The starting design is a 77-residue minibinder that lays three helices against its target, a peptidase M14 domain-containing protein. All structures and changes in binding described here are computed, and none has been checked by measurement.

Target sequence: MTELKALTPHSVIPAEQARRDSRQKRLLRNFLPEMIELERLLAEAPARVTSSVVSRIPLKDLELPIYRVDIGSPNADAPVVLMVGGVHGLERIGSQVVVAWLASFLARLGWDDGLGQLLERVHITLLPILNPGGMYLNQRANPNGVDLMRNAPITAQDRSTFLLGGQRFSPRLPWYIGDPEQGMEAENRALESVIRDVLPGRPFSLALDCHSGFGWQDQIWFPYAYRRRPMRRIGSVMALKLIWEQAYPNHTYQFEPQSAHYLTHGDLWDYFYKQMNRTSQGVFLPLTLEMGSWRWIRKRPRQLLRLQGFFNPLAPHRQQRVLRSHLPWLDFLVRAAANHRNWLPGEADEPLLRQAAIMHWYQERN

Starting design: SQEVNQMIDFIGMVAEAIPHEAPEFQMPNKEVRELIEEMQEELRKLILSSGKFTEEEKKELIEILNIIFDSLKKEYQ

Here is the predicted structure of the unmutated complex.
């Protein structure tokens, strides 16, 4: 009788925690509570949830891990959902949404056989805190002052908004693209390595990058940011929007191309989208969730400054309401990916949906 | 300092909000420039009246504010 080989350890959490002295543990609890919560979830997770460290970001005497989490099908033919948060360290809610989704998913996995069956059909990869150094410092940029959403090797085709669209002058200013001679920052190289490991060869893959900003509505952004032309698979984005709105007619997102507002240099998802289009036959949809925080700026701009609490997190009850409102979207994306054959347009329908999407998002209103 | 970096990020966030919001109100460029000037002046007042910054830090923050907002204003000429 052959004994089953003991499962390989799938969590690196005890080893990472053992690297820390008491002072470092207190610092992380104070300045990276999202990482502490993630570590708690992963330490208690079942064996079918695996965790790994993709990179470690030095910050003073700390080594901040970038955790990767993998759940679901090991089958190379399974669709993939990649969820990313904390690319901008100031946008903590983006990491909190991914961590809250994981907490909810793990709790339900303990009793919901339907989720177990779902995991046979889809692979889920999480990078909940891509910029742990920026998050520790409570800043948008990484510790080198680089804006990770301006750092990829892709240049805006038309006139970008000067400075806002990416600048090479100083890490002291916002939107710094980094040093082109050094390539992408370590955080973005970590993301690239995960993408190259999990996305090629899939019949369908989807990325959701969770951000926040000023705005009156929550938005779903899609390529491109570097040019004003439609992405090749824009018809598939329209199809996704339509099935979401049919399922959740009272919880809509404003879907729009990222170029609707201004062009940017160095956008990560334009870069990855172009790479996957060149190297894969499947469909890849890179999406950004932009969680809006303010509607009143249009009506009363002077009052923005009287609410100096923007440097403070949302009140706990409002934060929990925001998190609850987005968990159905993340769950929906997992199920949509698992069932991609049932809603992605085929060759006959894709051109029709593409034309409708172009009319909807690229037709001028006058 | 951390507080200086947080103010710089706040200035950037305010600057980013304008291109997102102006099209939804169909604001003519003159009105957008006036909004930019108004927000620039309110941010200047906030920086100068703060007890959180040294005089040298206030000078640096004002220079950064002007670089960002003067550049943004030119986009709406």
């Amino acid at each position: 009788m052959t004994e089953l080989k003991a499962l390989t350890p799938h969590s690196v959490i005890p080893a990472e925690q053992a690297r820390r002295d008491s002072r470092q543990k207190r610092l992380l609890r104070n300045f990276l509570p999202e990482m502490i919560e993630l570590e708690r979830l992963l330490a208690e997770a079942p064996a079918r949830v695996t965790s790994s460290v993709v990179s470690r970001i030095p910050l003073k005497d700390l080594e901040l891990p970038i955790y990767r989490v993998d759940i679901g099908s090991p089958n190379a033919d399974a669709p993939v959902v990649l969820m990313v948060g904390g690319v901008h360290g100031l946008e903590r809610i983006g990491s909190q949404v991914v961590v809250a989704w994981l907490a909810s998913f793990l709790a339900r996995l303990g009793w919901d056989d339907g989720l177990g069956q779902l995991l046979e059909r889809v692979h889920i990869t999480l990078l909940p805190i891509l910029n742990p150094g920026g998050m520790y410092l409570n800043q948008r940029a990484n510790p080198n002052g680089v804006d990770l959403m301006r750092n990829a090797p892709i240049t805006a085709q038309d006139r970008s908004t000067f400075l806002l669209g990416g600048q090479r002058f100083s890490p002291r200013l916002p939107w710094y693209i980094g040093d082109p001679e050094q390539g992408m920052e370590a955080e973005n190289r970590a993301l690239e390595s995960v993408i190259r490991d999990v996305l090629p060869g899939r019949p369908f893959s989807l990325a959701l990058d969770c951000h926040s900003g000023f705005g009156w509505q929550d938005q779903i952004w899609f390529p491109y940011a570097y040019r004003r032309r439609p992405m090749r698979r824009i018809g598939s984005v329209m199809a996704l929007k339509l099935i979401w709105e049919q399922a959740y007619p009272n919880h809509t997102y404003q879907f729009e191309p990222q170029s609707a507002h201004y062009l940017t240099h160095g956008d990560l998802w334009d870069y990855f989208y172009k790479q996957m289009n060149r190297t894969s036959q499947g469909v890849f949809l890179p999406l950004t969730l932009e969680m809006g925080s303010w509607r009143w700026i249009r009506k009363r701009p002077r009052q923005l400054l009287r609410l100096q609490g923007f440097f403070n997190p949302l009140a706990p009850h409002r934060q929990q309401r925001v998190l609850r409102s987005h968990l159905p979207w993340l769950d929906f994306l997992v199920r949509a990916a698992a069932n991609h054959r049932n809603w992605l347009p085929g060759e006959a329908d894709e051109p029709l949906l593409r034309q409708a999407a172009i009319m909807h998002w690229y037709q001028e209103r006058n | 300092s951390q507080e200086v970096n947080q103010m710089i990020d706040f200035i950037g966030m305010v600057a980013e909000a304008i291109p997102h919001e102006a099209p939804e109100f169909q604001m003519p460029n003159k009105e957008v420039r006036e909004l930019i000037e108004e927000m620039q002046e309110e941010l200047r007042k906030l920086i100068l009246s703060s007890g959180k910054f040294t005089e040298e830090e206030k000078k640096e923050l004002i220079e950064i504010l002007n670089i960002i907002f003067d550049s943004l204003k030119k986009e709406y000429q």

The binder's first helix runs across a largely loop-built surface, meeting target residues such as Arg140, Trp175, Phe214 and His261. The second lies against the target's Ile297, Pro301 and Leu305, while the third reaches the target loops around Leu163 and Leu173. Each round makes a swap in the working design, the best one so far.

Problem: What does E21R, a charge reversal in the first helix, do to binding?

Solution: Predicted binding is about the same, so Glu21 stays. The glutamate rests against the target's Ile297 and Arg298, whereas arginine only grazes Gly215, Trp216 and Pro301. The binder's Phe25 gains contact with target residues Lys299 through Pro301, which may compensate.

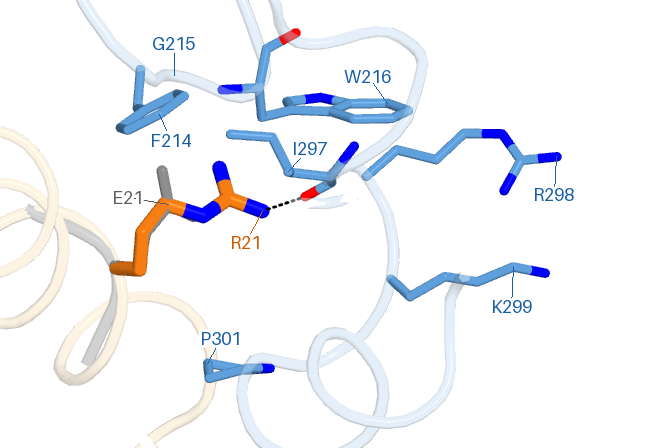
E21R near the target's Trp216, Ile297 and Arg298, with the old side chain gray, the new one orange and target residues blue. Only one of the repeated predictions is pictured each time, with dashes for its possible hydrogen bonds; the text counts only contacts that most of the models share.

Problem: How does I64L, in the third helix, fare?

Solution: This variant is predicted to bind more weakly and is dropped. Both side chains touch the target's Leu173, and the binder's Ser71 even gains packing against target Phe162, so the contacts do not explain the loss.

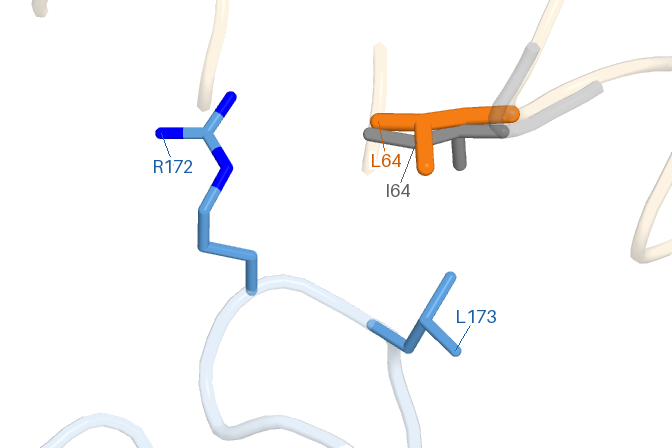
I64L beside the target's Arg172 and Leu173.

Problem: Further along that helix, what follows from S71V?

Solution: Little changes in predicted binding, and Ser71 remains. Serine hydrogen-bonds to the backbone of the target's Phe162 and touches Leu163. Valine has no hydroxyl but leans on both residues, perhaps trading the bond for comparable nonpolar contact.

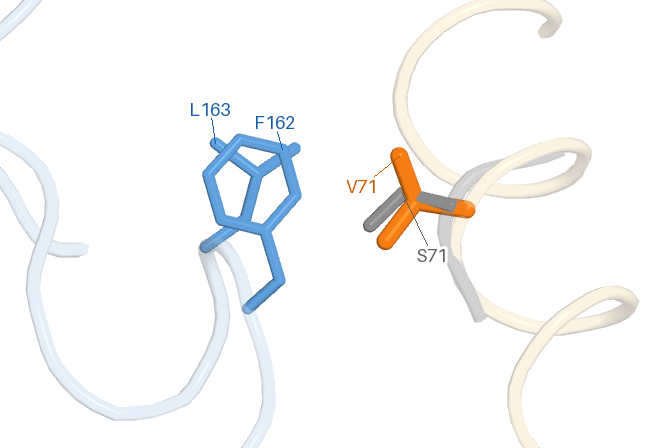
S71V with the target's Phe162 and Leu163.

Problem: M13E puts a charge in the first helix. What is the result?

Solution: Computed binding holds roughly level, and the swap is not kept. Glutamate lies against the target's Phe214 as methionine does, suggesting that the carbon portion of either side chain can serve this ring.

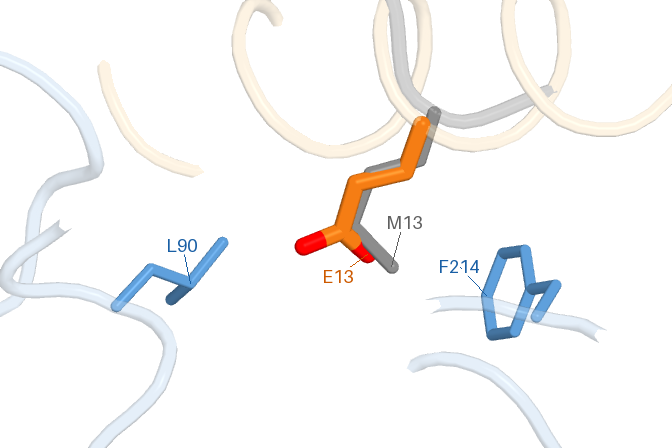
M13E near the target's Leu90 and Phe214.

Problem: What happens with E24Y, near the end of the first helix?

Solution: The variant is predicted to bind more tightly and becomes the working design. Glu24 forms a salt bridge with the target's Arg298, while tyrosine settles against Trp216 instead. Burying aromatic surface may be worth more here than an ion pair that competes with water. Other contacts shift too: the binder's Glu16 moves its hydrogen bond from target Trp175 to Tyr262, and its Met39 reaches target Leu305.

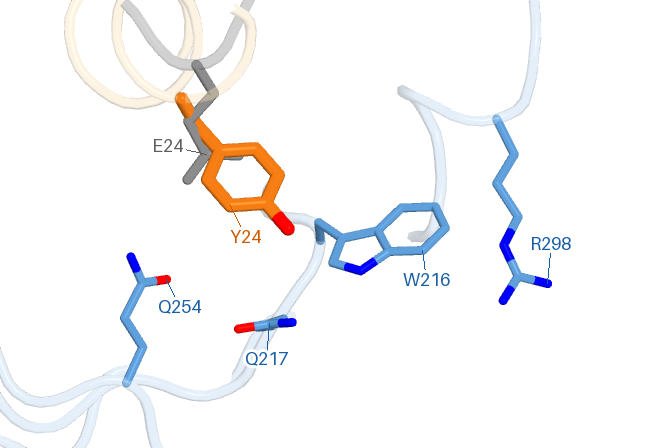
E24Y among the target's Trp216, Gln217 and Arg298.

Problem: With Tyr24 in place, how does K74A in the third helix compare?

Solution: The prediction is essentially unchanged, so Lys74 stays. Neither lysine nor alanine makes lasting contact with the target, which probably explains the indifference.

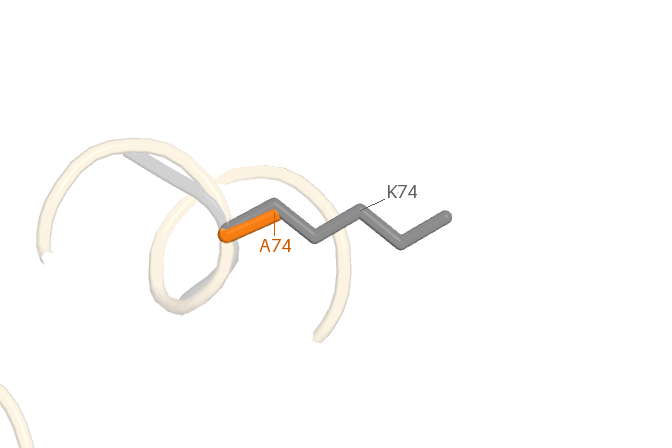
K74A, with no target residue near enough to draw.

Problem: What comes of P23K, next to the binder's Tyr24?

Solution: Tighter binding is predicted, and Lys23 joins the working design. Proline has no stable partner, but lysine reaches the target's Ala260. The binder's Glu21 gains hydrogen bonds to the backbone of target Ile297 and Arg298, and Tyr24 meets target Trp296, although the salt bridge from binder Glu38 to target Arg302 goes. Proline lacks the backbone hydrogen that helices use for bonding, so removing it may let this end of the helix settle better.

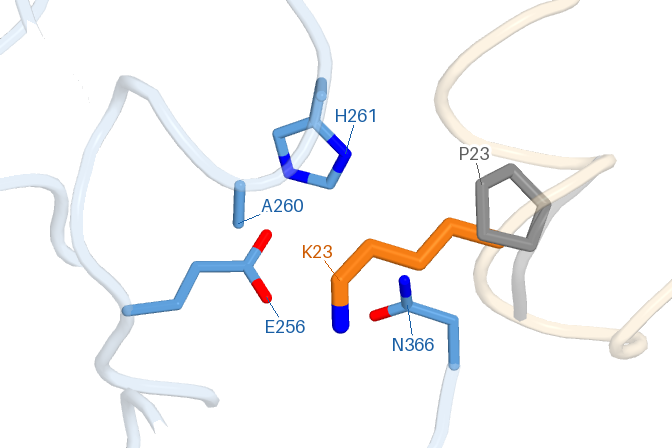
P23K near the target's Glu256, Ala260 and His261.

Problem: How does the design respond to E16Y in the first helix?

Solution: It is predicted to bind more weakly, so Glu16 is retained. In the working design, this glutamate forms salt bridges with the target's Arg140 and Arg150, hydrogen-bonds to Trp175 and touches Leu164. Tyrosine contacts Leu164 and Tyr262 but offers the arginines no negative charge, the likely cause of the loss.

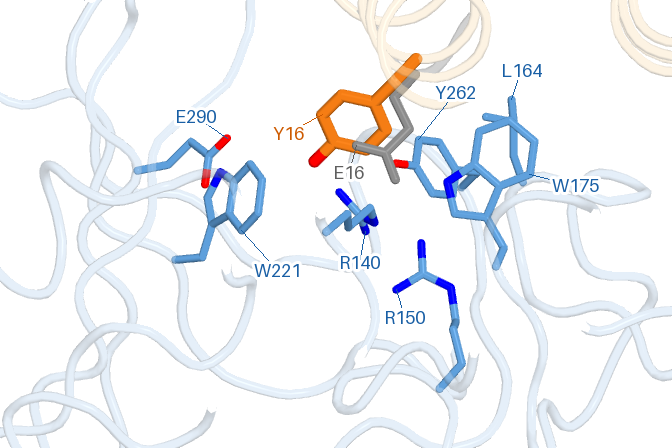
E16Y amid the target's Arg140, Arg150, Leu164, Trp175 and Tyr262.

Problem: One helical turn along, what is the effect of H20S?

Solution: The two versions are expected to bind about equally, and His20 stays. Histidine presses against the target's Trp221 and His261 and hydrogen-bonds to the latter. Serine loses the packing but keeps a bond to His261, hinting that the ring is dispensable.

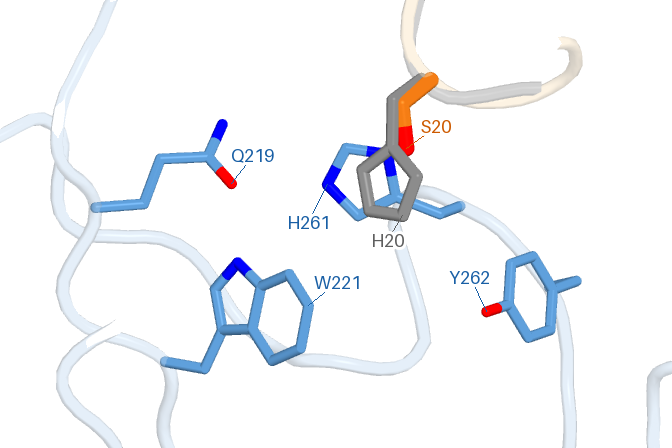
H20S with the target's Trp221, His261 and Tyr262.

Problem: Q26N shortens a side chain in the loop after the first helix. Does binding shift?

Solution: No appreciable shift is predicted, and Gln26 remains. Neither amide holds on to the target. The binder's Lys23 leaves target Ala260 and its Glu75 loses the salt bridge to target Arg159, at no evident cost.

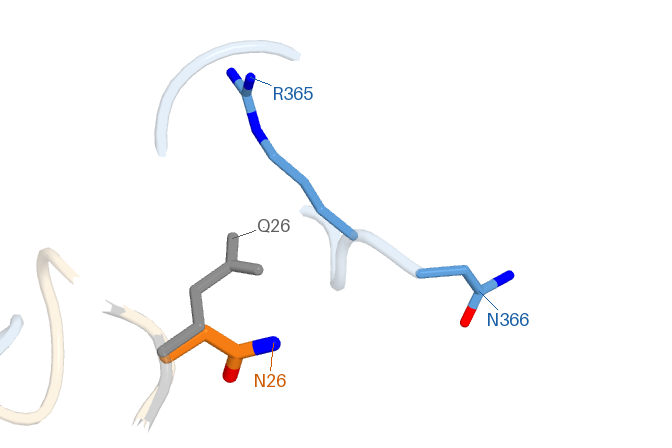
Q26N near the target's Arg365 and Asn366.

Problem: Back in the third helix, what does I64V bring?

Solution: This round is a predicted tie, leaving Ile64 in place. Valine still meets the target's Leu173, though the binder's Asn5 loses its hydrogen bond to target Arg172. Valine and isoleucine both branch at the beta carbon, unlike leucine, so shape may matter more than size here.

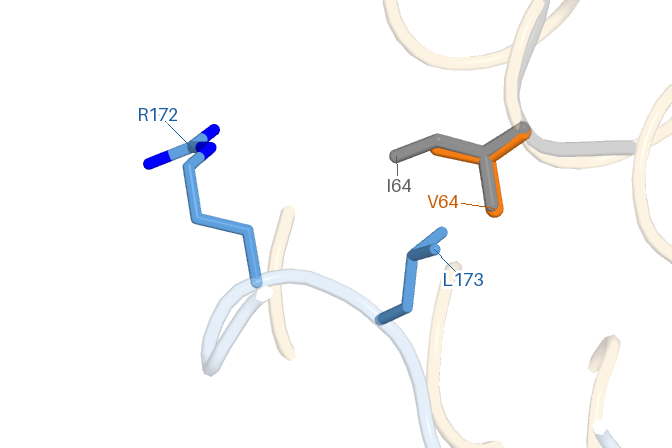
I64V beside the target's Arg172 and Leu173.

Problem: How does V4A, early in the first helix, turn out?

Solution: Modelled binding is much the same, and the swap is set aside. Valine only brushes the target's Arg172, so alanine, with no persistent contact, seems to have little to lose.

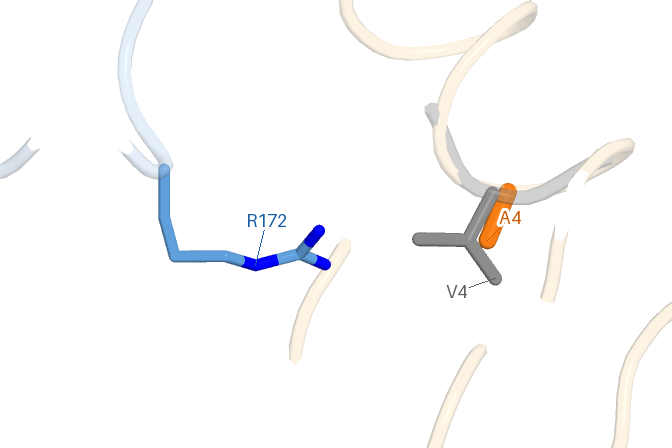
V4A next to the target's Arg172.

Problem: What if the first helix carries F10L?

Solution: The variant is predicted to bind about as tightly, and Phe10 stays. In the working design, the ring sits against the target's Leu305 and Gln308. Leucine finds Phe311 instead, so this patch appears to accept more than one hydrophobic shape.

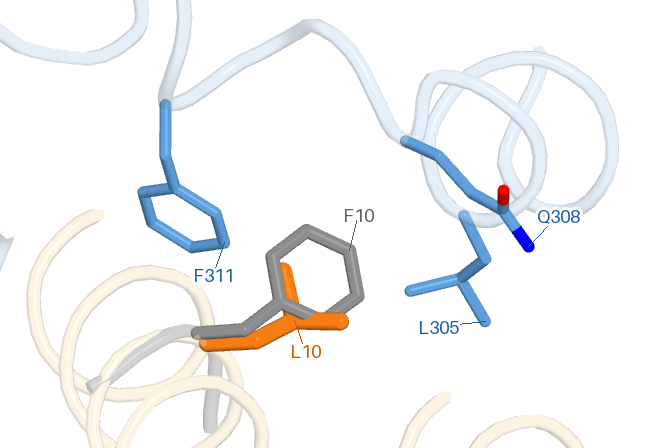
F10L among the target's Leu305, Gln308 and Phe311.

Problem: Where does K23T, late in the first helix, leave binding?

Solution: Predicted binding stays about level, so Lys23 is kept. Threonine touches the target's His261 in place of Ala260. This fits the idea that the earlier gain owes more to removing proline, or to making some contact here, than to lysine's charge.

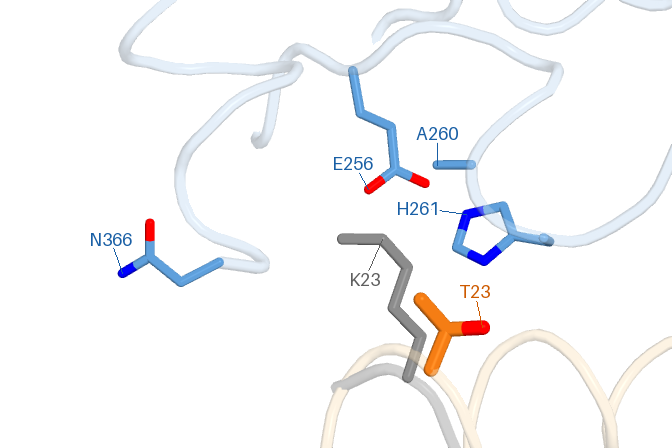
K23T near the target's Glu256, Ala260 and His261.

Problem: In the second helix, what does M39R do?

Solution: It makes no clear difference to predicted binding and is not carried forward. Methionine nestles against the target's Ile297, Pro301 and Leu305, while arginine keeps Pro301 and hydrogen-bonds to the Lys299 backbone. The binder's Glu21 lets go of target Ile297 but gains a salt bridge with Arg298, so gains and losses may cancel.

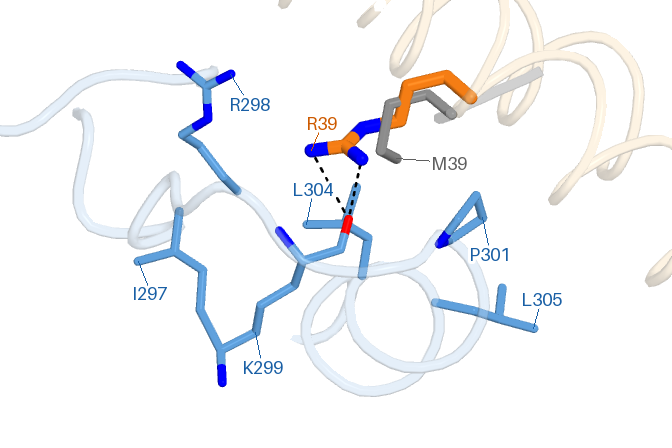
M39R with the target's Ile297, Lys299, Pro301 and Leu305.

The best design overall carries P23K/E24Y. It is predicted to bind more tightly than the start, and its interface is modelled with confidence.

Final design: SQEVNQMIDFIGMVAEAIPHEAKYFQMPNKEVRELIEEMQEELRKLILSSGKFTEEEKKELIEILNIIFDSLKKEYQ

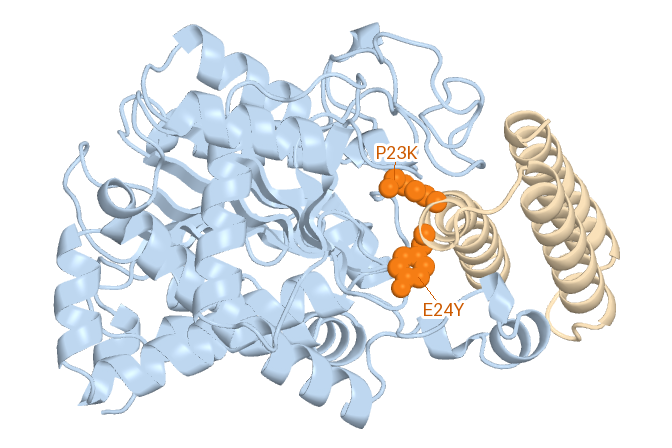
The final complex, with the target pale blue, the binder pale orange and the P23K/E24Y side chains as orange spheres.

Against this target, the predictions favor a first helix with an acidic side chain at binder position 16, facing the target's Arg140 and Arg150. They also favor tyrosine over glutamate at 24, within reach of target Trp216 or Trp296, and lysine or threonine over proline at 23. In the third helix, they prefer isoleucine or valine at 64, against target Leu173.

Binder positions 10, 13, 20, 21, 39 and 71 also line the interface but tolerate the alternatives tried, including another hydrophobic residue at 10 and a smaller hydrogen-bonding one at 20. Swaps at 4, 26 and 74, which scarcely engage the target, bring no predicted gain. The choices to avoid, by these predictions, are tyrosine at 16, leucine at 64, and a return to proline at 23 or glutamate at 24.